# Designing a minibinder against a DNA repair methyltransferase

The target was methylated-DNA--[protein]-cysteine S-methyltransferase from a Deltaproteobacteria bacterium.

Target sequence: MGFLKKIETAVIPSPLGNIFIEAREGKLSRLRIDVEMEPIAPPKGVLEKAAGELNLYFARRLSRFSVPTTIPEAASEFQIKVWEAMRAIPYGETRTYGELAKMLETSPRAVGGACRRNPIPILTPCHRVVGKNGLGGFSGQWETGVALYQKEELLKLEAATGFVA

Starting binder sequence: MSKEEREKEIKSAEIMIARTARIMRKYIRRMRERRKEGKPPSPDDVEWFITAAKAYGTYFDRYLELLAQQ

Modelled complex:
């Protein structure tokens, strides 16, 4: 048993409410939108970079994140493949669950399950994966790592004209 | 972008400007209180002020950009 791994956390304000961010071993590991937590300590190290890029993203001045991320130890190979496929979807574009399912040789339901388990929304853009006839499936929430209204706002942000890199 | 969408984004930027400014004021006040006690500023308080100031600048730039589009 070695030393405990260093975990850092921060909460930052955003147009979608306070955002919780977590880093493990210098890599962003978790993000949650619209938390009831208040800022406790300043973001440091990789969390400072993540906060800066999130602010640029919400100000529509960033379309591609460069902050390093890590994958949960318990993640399946399938989940990893889905999250990687989501990261390949360009800013301002969407793909359907069916399109990703075809590419990954699986079912749309399996893709939706992996999207729901996304640990780092926004940076791993589960909001860019949509249903054939709308933003999500039956409930919306089980098909994405964010609430339906958050998905709508993120897609509106990315769809608006006037982006300046 | 429609006139309605631009107005919503202007208001969102104004809200974020106000929120980040409030954080900056909080940490200046904390540094002031420490100075009254003869203490140097806390490194964490300085870093929070800097973090908030960068965010303020980001949203202020967006705000000016939106105003220029009117």
């Amino acid at each position: 048993m070695g030393f405990l791994k260093k975990i850092e956390t921060a909460v930052i304000p955003s147009p979608l409410g306070n955002i919780f961010i977590e880093a493990r071993e210098g890599k962003l590991s978790r993000l949650r939108i619209d938390v009831e937590m208040e800022p406790i300590a300043p973001p440091k190290g990789v969390l400072e970079k993540a906060a800066g890029e999130l602010n640029l993203y919400f100000a529509r001045r960033l379309s591609r994140f460069s902050v390093p991320t890590t994958i949960p130890e318990a993640a399946s190979e399938f989940q990893i493949k889905v999250w990687e496929a989501m990261r390949a979807i360009p800013y301002g574009e969407t793909r359907t669950y069916g399109e990703l399912a075809k590419m990954l040789e699986t079912s749309p339901r399996a893709v939706g399950g992996a999207c729901r388990r996304n640990p780092i929304p926004i940076l791993t853009p589960c909001h860019r994966v949509v249903g054939k006839n709308g933003l999500g499936g039956f409930s919306g929430q089980w098909e994405t790592g964010v609430a339906l209204y958050q998905k709508e706002e993120l897609l509106k942000l990315e769809a608006a004209t006037g982006f300046v890199a | 972008m429609s006139k309605e969408e631009r107005e919503k984004e202007i208001k969102s930027a104004e809200i974020m400007i106000a929120r980040t400014a409030r954080i900056m004021r909080k940490y200046i006040r904390r540094m002031r209180e420490r100075r009254k006690e003869g203490k140097p500023p806390s490194p964490d308080d300085v870093e929070w002020f800097i973090t908030a100031a960068k965010a303020y600048g980001t949203y202020f730039d967006r705000y000016l950009e939106l105003l220029a589009q009117q």

All structures and binding outcomes here were predicted by computer, not measured.

## 1. M1Q, E9D, M16I and D44N

With M1Q, E9D, M16I and D44N in the binder, predicted binding went down. In the parent sequence, M1 grazed the target, helix 1 residues E9 and M16 met target R60 and the P13–P15 stretch, respectively, and D44 in helix 2 paired with target K44. Shortening one acid and neutralizing another may have cost two salt bridges, but the candidate had no reliable pose to inspect and was dropped.

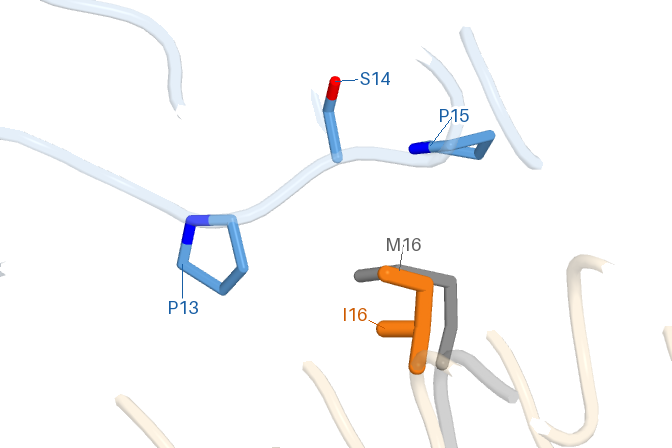
M16I beside target P13, S14 and P15, with the old side chain gray, the new one orange and target residues blue. Here and below, any dashes link polar atoms that lie close in one sampled model; the text counts only contacts that most of the models share.

## 2. E9K, D44S and E65I

Predicted binding for the E9K, D44S and E65I candidate was about level with the parent sequence. The salt bridges to target R60 and K44 disappeared, and none of the new side chains held a steady contact. The binder also docked differently, so the tie said little about those bridges in the original pose. The parent sequence stayed.

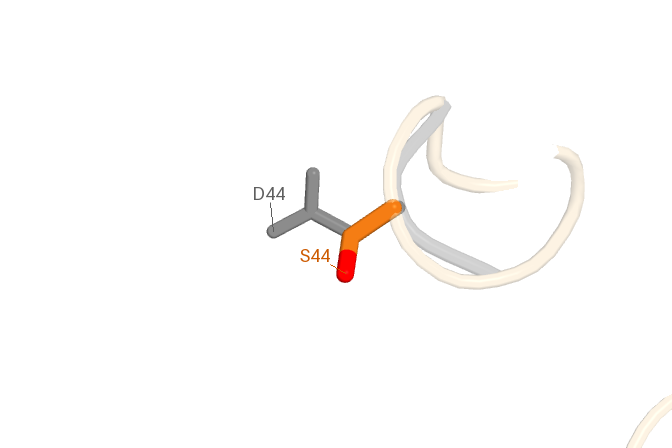
D44S, with the old binder laid onto the new pose and no target residue near enough to draw.

## 3. R19K, F49Y and R62F

Relative to the parent sequence, R19K, F49Y and R62F strengthened the predicted association. In helix 2, R62 had lain against target A59 and R60, putting two positive charges together. F62 kept those neighbors and added target F163, plausibly trading repulsion for nonpolar packing. K19 in helix 1 lost the arginine's hydrogen bonds to target S14 and N18, while position 49 remained without steady contact. No substitution was isolated, and all three were carried forward.

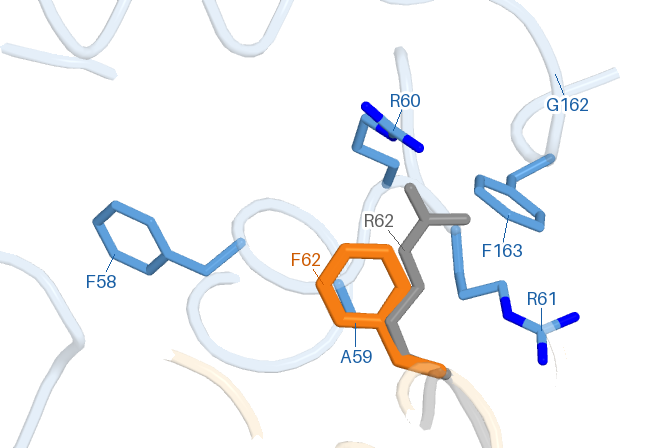
R62F among target F58, A59, R60, R61, G162 and F163.

## 4. K54F, F62S, E65F and L66I

Together, K54F, F62S, E65F and L66I greatly weakened predicted binding. In the parent sequence, helix 2 residues F62, E65 and L66 all leaned on target F163, E65 also paired with target R61, and K54 brushed target E48. Removing the ring at 62 and the charge at 65 may have dismantled this patch. The candidate found no dependable pose and was discarded.

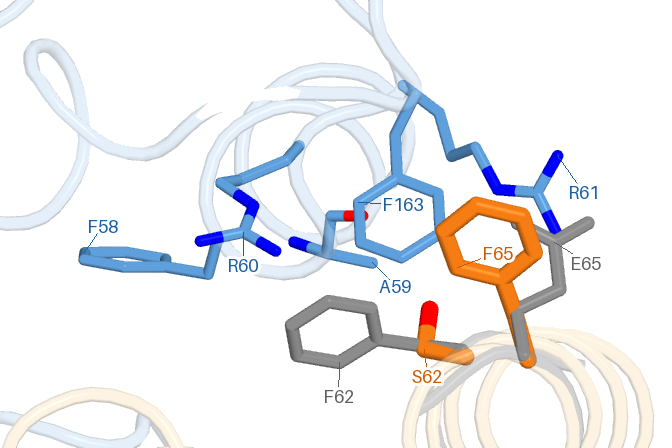
F62S and E65F laid onto the earlier pose, near target F58, A59, R60, R61 and F163.

## 5. K8F

For predicted binding, K8F was harmful. K8 in helix 1 had formed a salt bridge with target E153, despite sitting near the like charge of target K156. F8 only rested against E153, and binder M1 lost its contact with target A160. The ring apparently did not repay the lost charge pair, so K8 stayed.

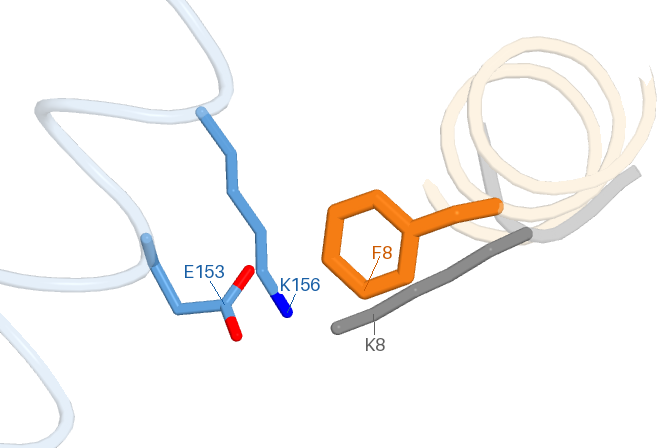
K8F beside target E153 and K156.

## 6. T58I

The T58I candidate showed a large increase in predicted affinity and became the parent sequence. Both side chains lay against target N55 and L56 from helix 2. Isoleucine keeps threonine's branched shape but replaces its hydroxyl with hydrocarbon, so it probably covered the leucine better without burying a polar group.

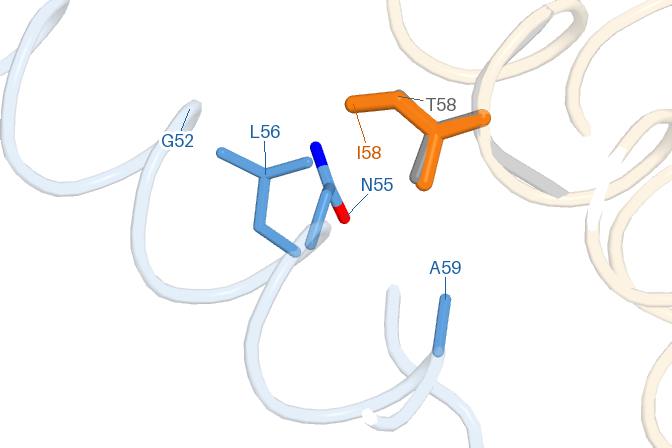
T58I beside target G52, N55, L56 and A59.

## 7. A55V, I58V and F62K

When A55V, I58V and F62K were made, predicted binding fell sharply. In helix 2, valine added bulk where A55 had skimmed target N55, and removed a carbon from the I58 contact with target L56. Lysine returned a positive charge to the site beside target R60. Any of these could have hurt, and no trustworthy pose emerged to separate them. The candidate was dropped.

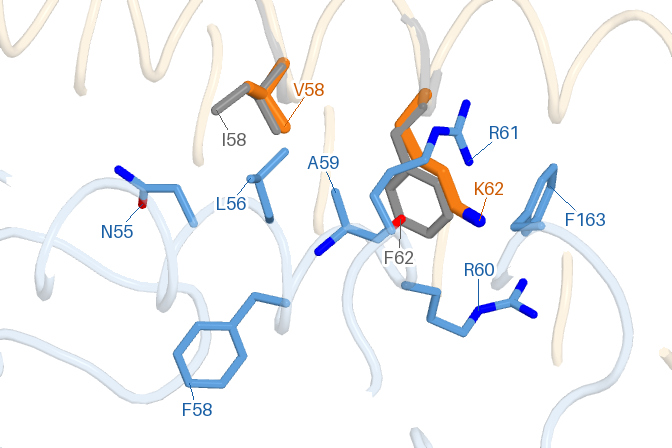
F62K and I58V laid onto the earlier pose, near target N55, L56, F58, A59, R60, R61 and F163.

## 8. L66F

The L66F candidate showed a large predicted loss in binding and was not kept. L66, near the end of helix 2, had only grazed target R60 in this parent sequence. F66 pressed against that arginine, and binder I23 gained contact with target P13. These added contacts did not explain the loss.

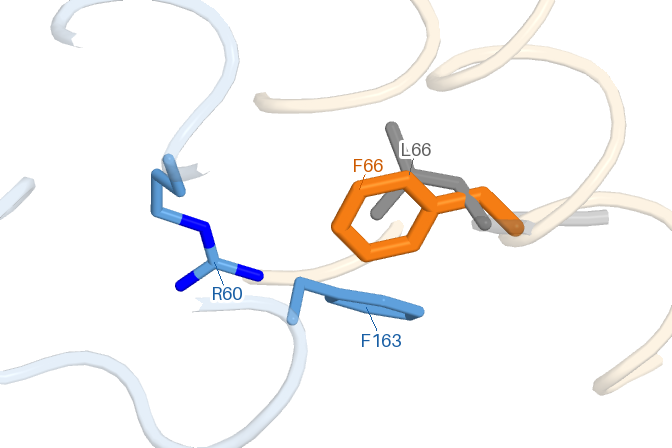
L66F beside target R60 and F163.

## 9. E47Q

Compared with the parent sequence, E47Q strengthened the predicted association and was carried forward. E47 in helix 2 had rested on target P42, close to the negative charge of target E48. Glutamine kept the proline contact and hydrogen-bonded to E48. An amide of similar size thus appeared to turn repulsion into attraction.

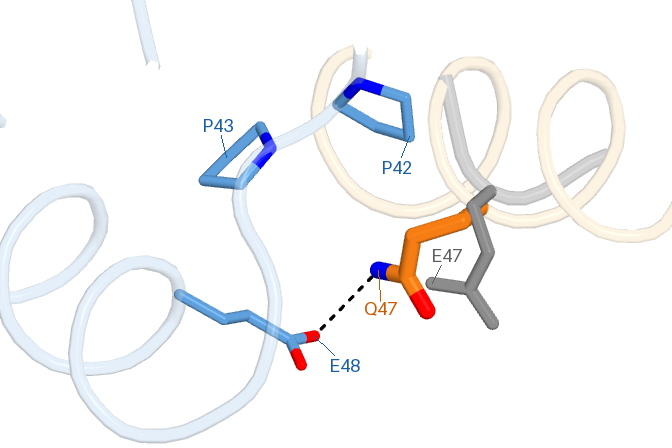
E47Q beside target P42, P43 and E48.

## 10. S12V, A55N and L66M

S12V, A55N and L66M severely weakened predicted binding. The small S12 in helix 1 and A55 in helix 2 had lightly touched target P15 and N55, respectively, while L66 now lay against target F163. Larger residues may have crowded the two close approaches, but without a credible pose this remained a guess. None was retained.

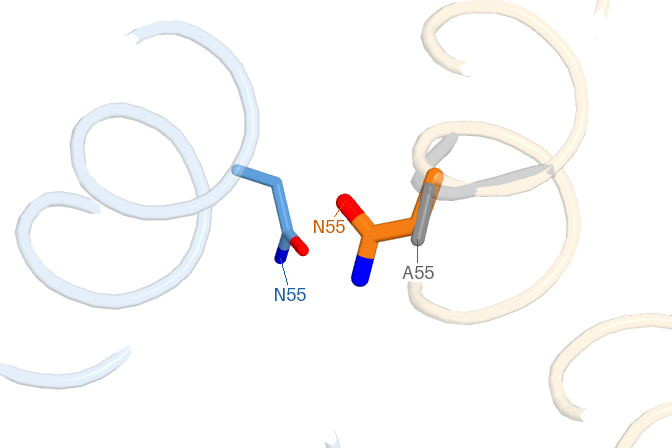
Binder substitution A55N beside target N55.

## 11. K8Y, S12Q, L66E and Q69K

For predicted binding, K8Y, S12Q, L66E and Q69K were detrimental. Y8 gave up the salt bridge to target E153, and Q12, like serine, only brushed target P15. At the end of helix 2, both L66 and Q69 had contacted target F163. E66 instead paired with target R60, while K69 placed a like charge nearby. The new salt bridge seemingly could not offset the losses, and the parent sequence stayed.

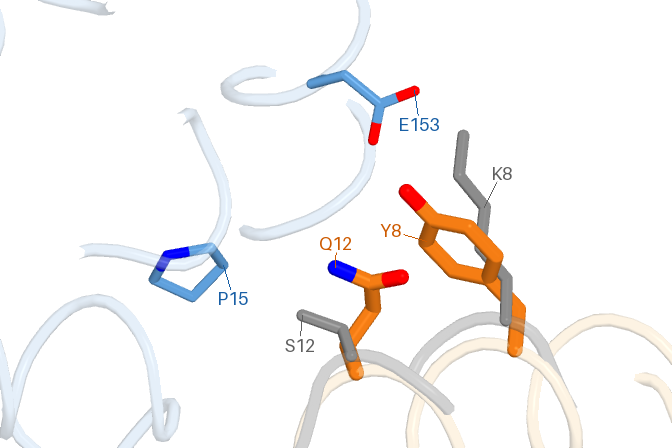
K8Y and S12Q with target P15 and E153.

## 12. K36R

The K36R candidate roughly matched the parent sequence in predicted affinity and was not adopted. This helix 1 position made no lasting target contact with either residue, and the positive charge was preserved.

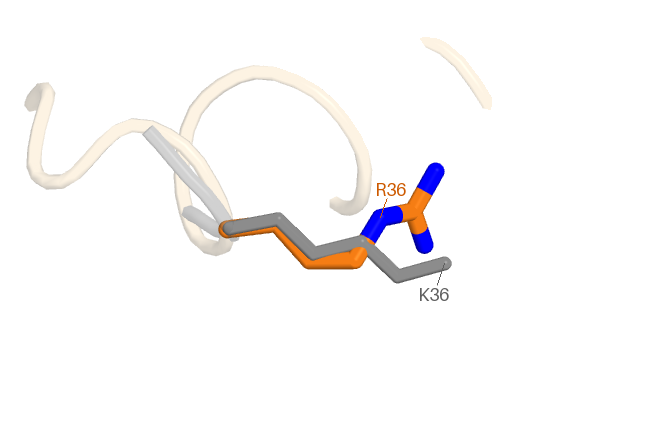
K36R, with no target residue close enough to draw.

## 13. E9F

With E9F in the binder, predicted binding stayed about the same. The helix 1 salt bridge to target R60 gave way to a ring lying against target R60, L157 and A160. Binder M1 also gained a backbone hydrogen bond to target T161. Nonpolar packing apparently made up for the charge pair, but E9 remained in the parent sequence.

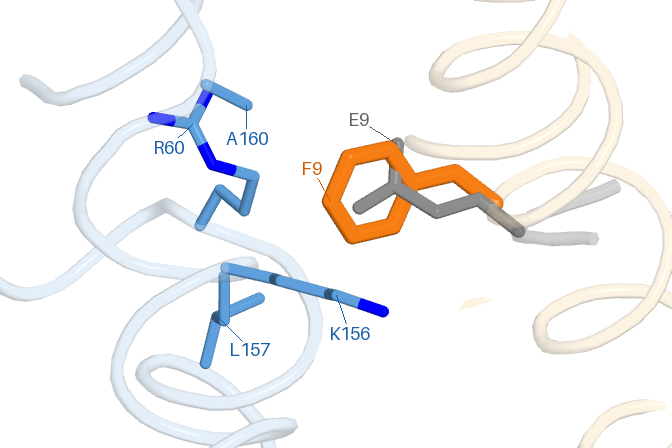
E9F among target R60, K156, L157 and A160.

## 14. K8F

K8F was examined in the updated parent sequence, and the result was a predicted loss in binding. This time the ring scarcely reached target E153. As in candidate 5, the lost salt bridge was the likely cost, and the substitution was set aside.

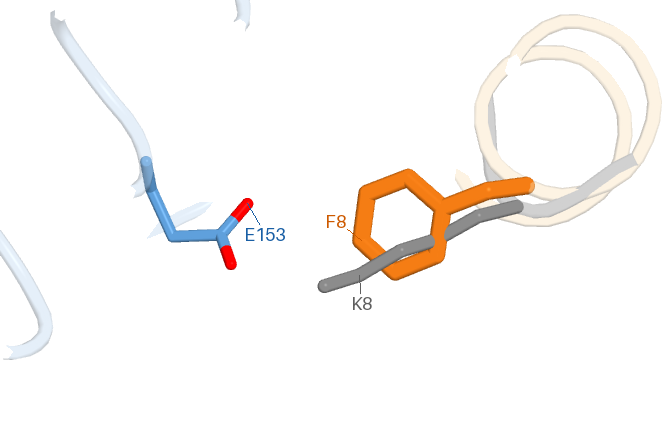
K8F beside target E153.

## 15. W48Y

Relative to the parent sequence, W48Y greatly weakened the predicted association. W48 in helix 2 had spread across target loop residues P39, A41, P42 and P43 and hydrogen-bonded to the I40 backbone. Tyrosine kept that bond and added one to the A41 backbone, but lost P43. Broad coverage of the prolines seemed to matter more than an extra hydrogen bond, and W48 stayed.

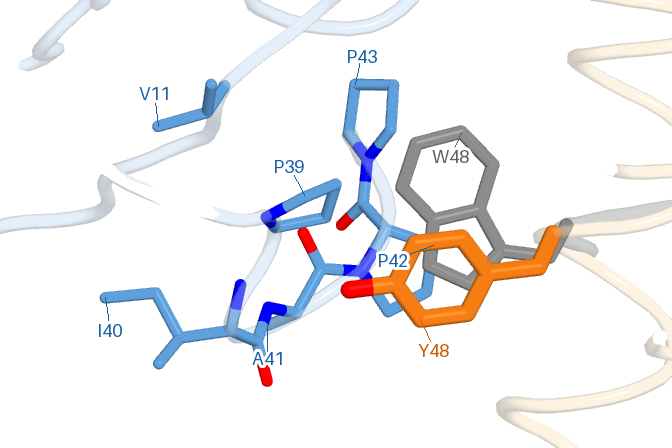
W48Y among target V11, P39, I40, A41, P42 and P43.

## 16. E9G

E9G weakened predicted binding and was rejected. Glycine hardly touched target R60, offering neither glutamate's charge nor phenylalanine's packing, and it also tends to destabilize helices. New contacts elsewhere, including binder E5 with target A160, apparently did not compensate.

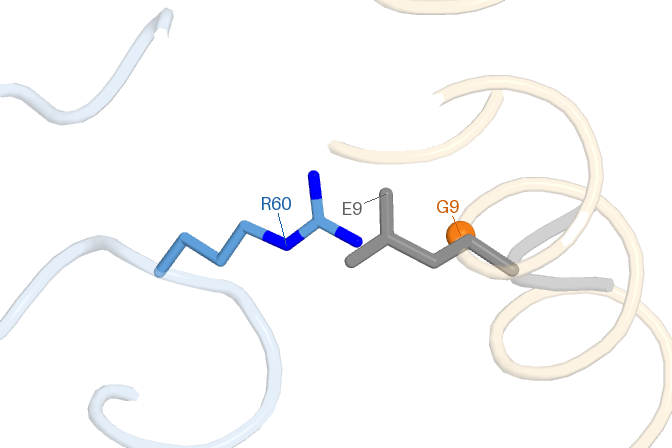
E9G beside target R60.

## 17. E5Q, K8F, E9F and T51Q

For predicted binding, E5Q, K8F, E9F and T51Q were beneficial, and all four were kept. In helix 1, position 5 went from brushing target K156 to resting on A160. F8 and F9 replaced salt bridges with packing, F8 on target E153 and F9 on R60, L157 and A160. In helix 2, Q51 kept threonine's contact with target P43, hydrogen-bonded to its backbone and reached target E48, although binder Q47 and K54 lost their polar links to E48.

Alone, K8F had been unfavorable and E9F neutral. The gain could have come from the glutamines or from cooperation among the substitutions, and none could be credited individually.

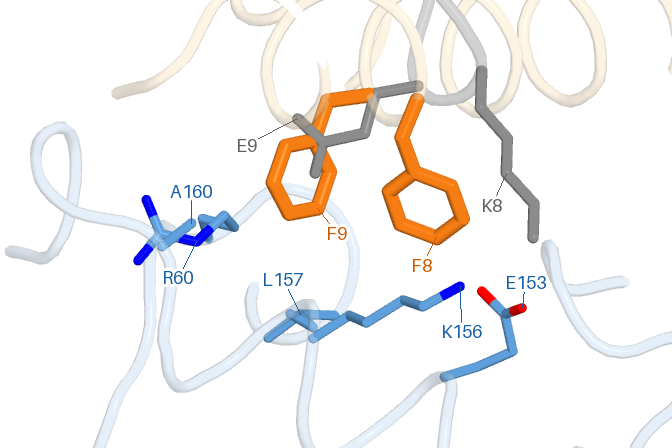
E9F and K8F among target R60, E153, K156, L157 and A160.

## What the predictions favored

Candidate 17 was the best overall, with a confidently modelled interface and far stronger predicted binding than the starting design.

Final binder sequence: MSKEQREFFIKSAEIMIAKTARIMRKYIRRMRERRKEGKPPSPDDVQWYIQAAKAYGIYFDFYLELLAQQ

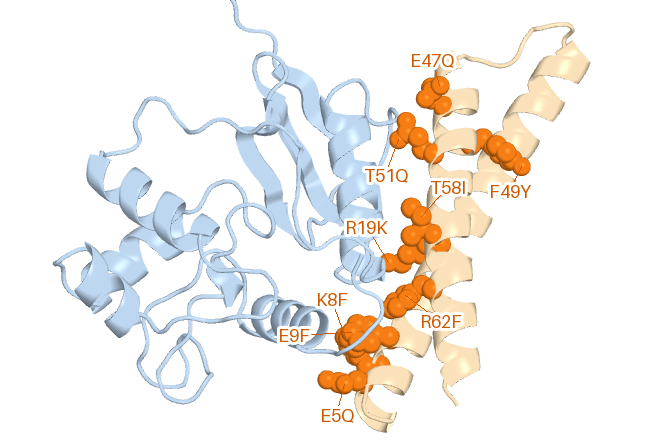
The final complex, with the target pale blue, the binder pale orange and side chains that differ from the start as orange spheres.

The clearest preferences lay on binder helix 2. The predictions favored tryptophan at 48 across the target's P39–P43 loop, isoleucine at 58 against target L56, and a neutral amide at 47 near target E48. With less direct evidence, they favored phenylalanine at 62 by target R60 and F163, and glutamine at 51 by target P43. Binder Y59 hydrogen-bonded to target N55, while D61 and E65 paired with target R61 and D44 with target K44.

On helix 1, M16 covered target P13–P15, and position 9 accepted either an acid or an aromatic ring beside target R60. Position 8 favored lysine opposite target E153, with phenylalanine succeeding only in combination.

The predictions argued against tyrosine at 48, phenylalanine at 66 and glycine at 9. More tentatively, they discouraged enlarging residues 12 and 55 or placing positive charge near target R60.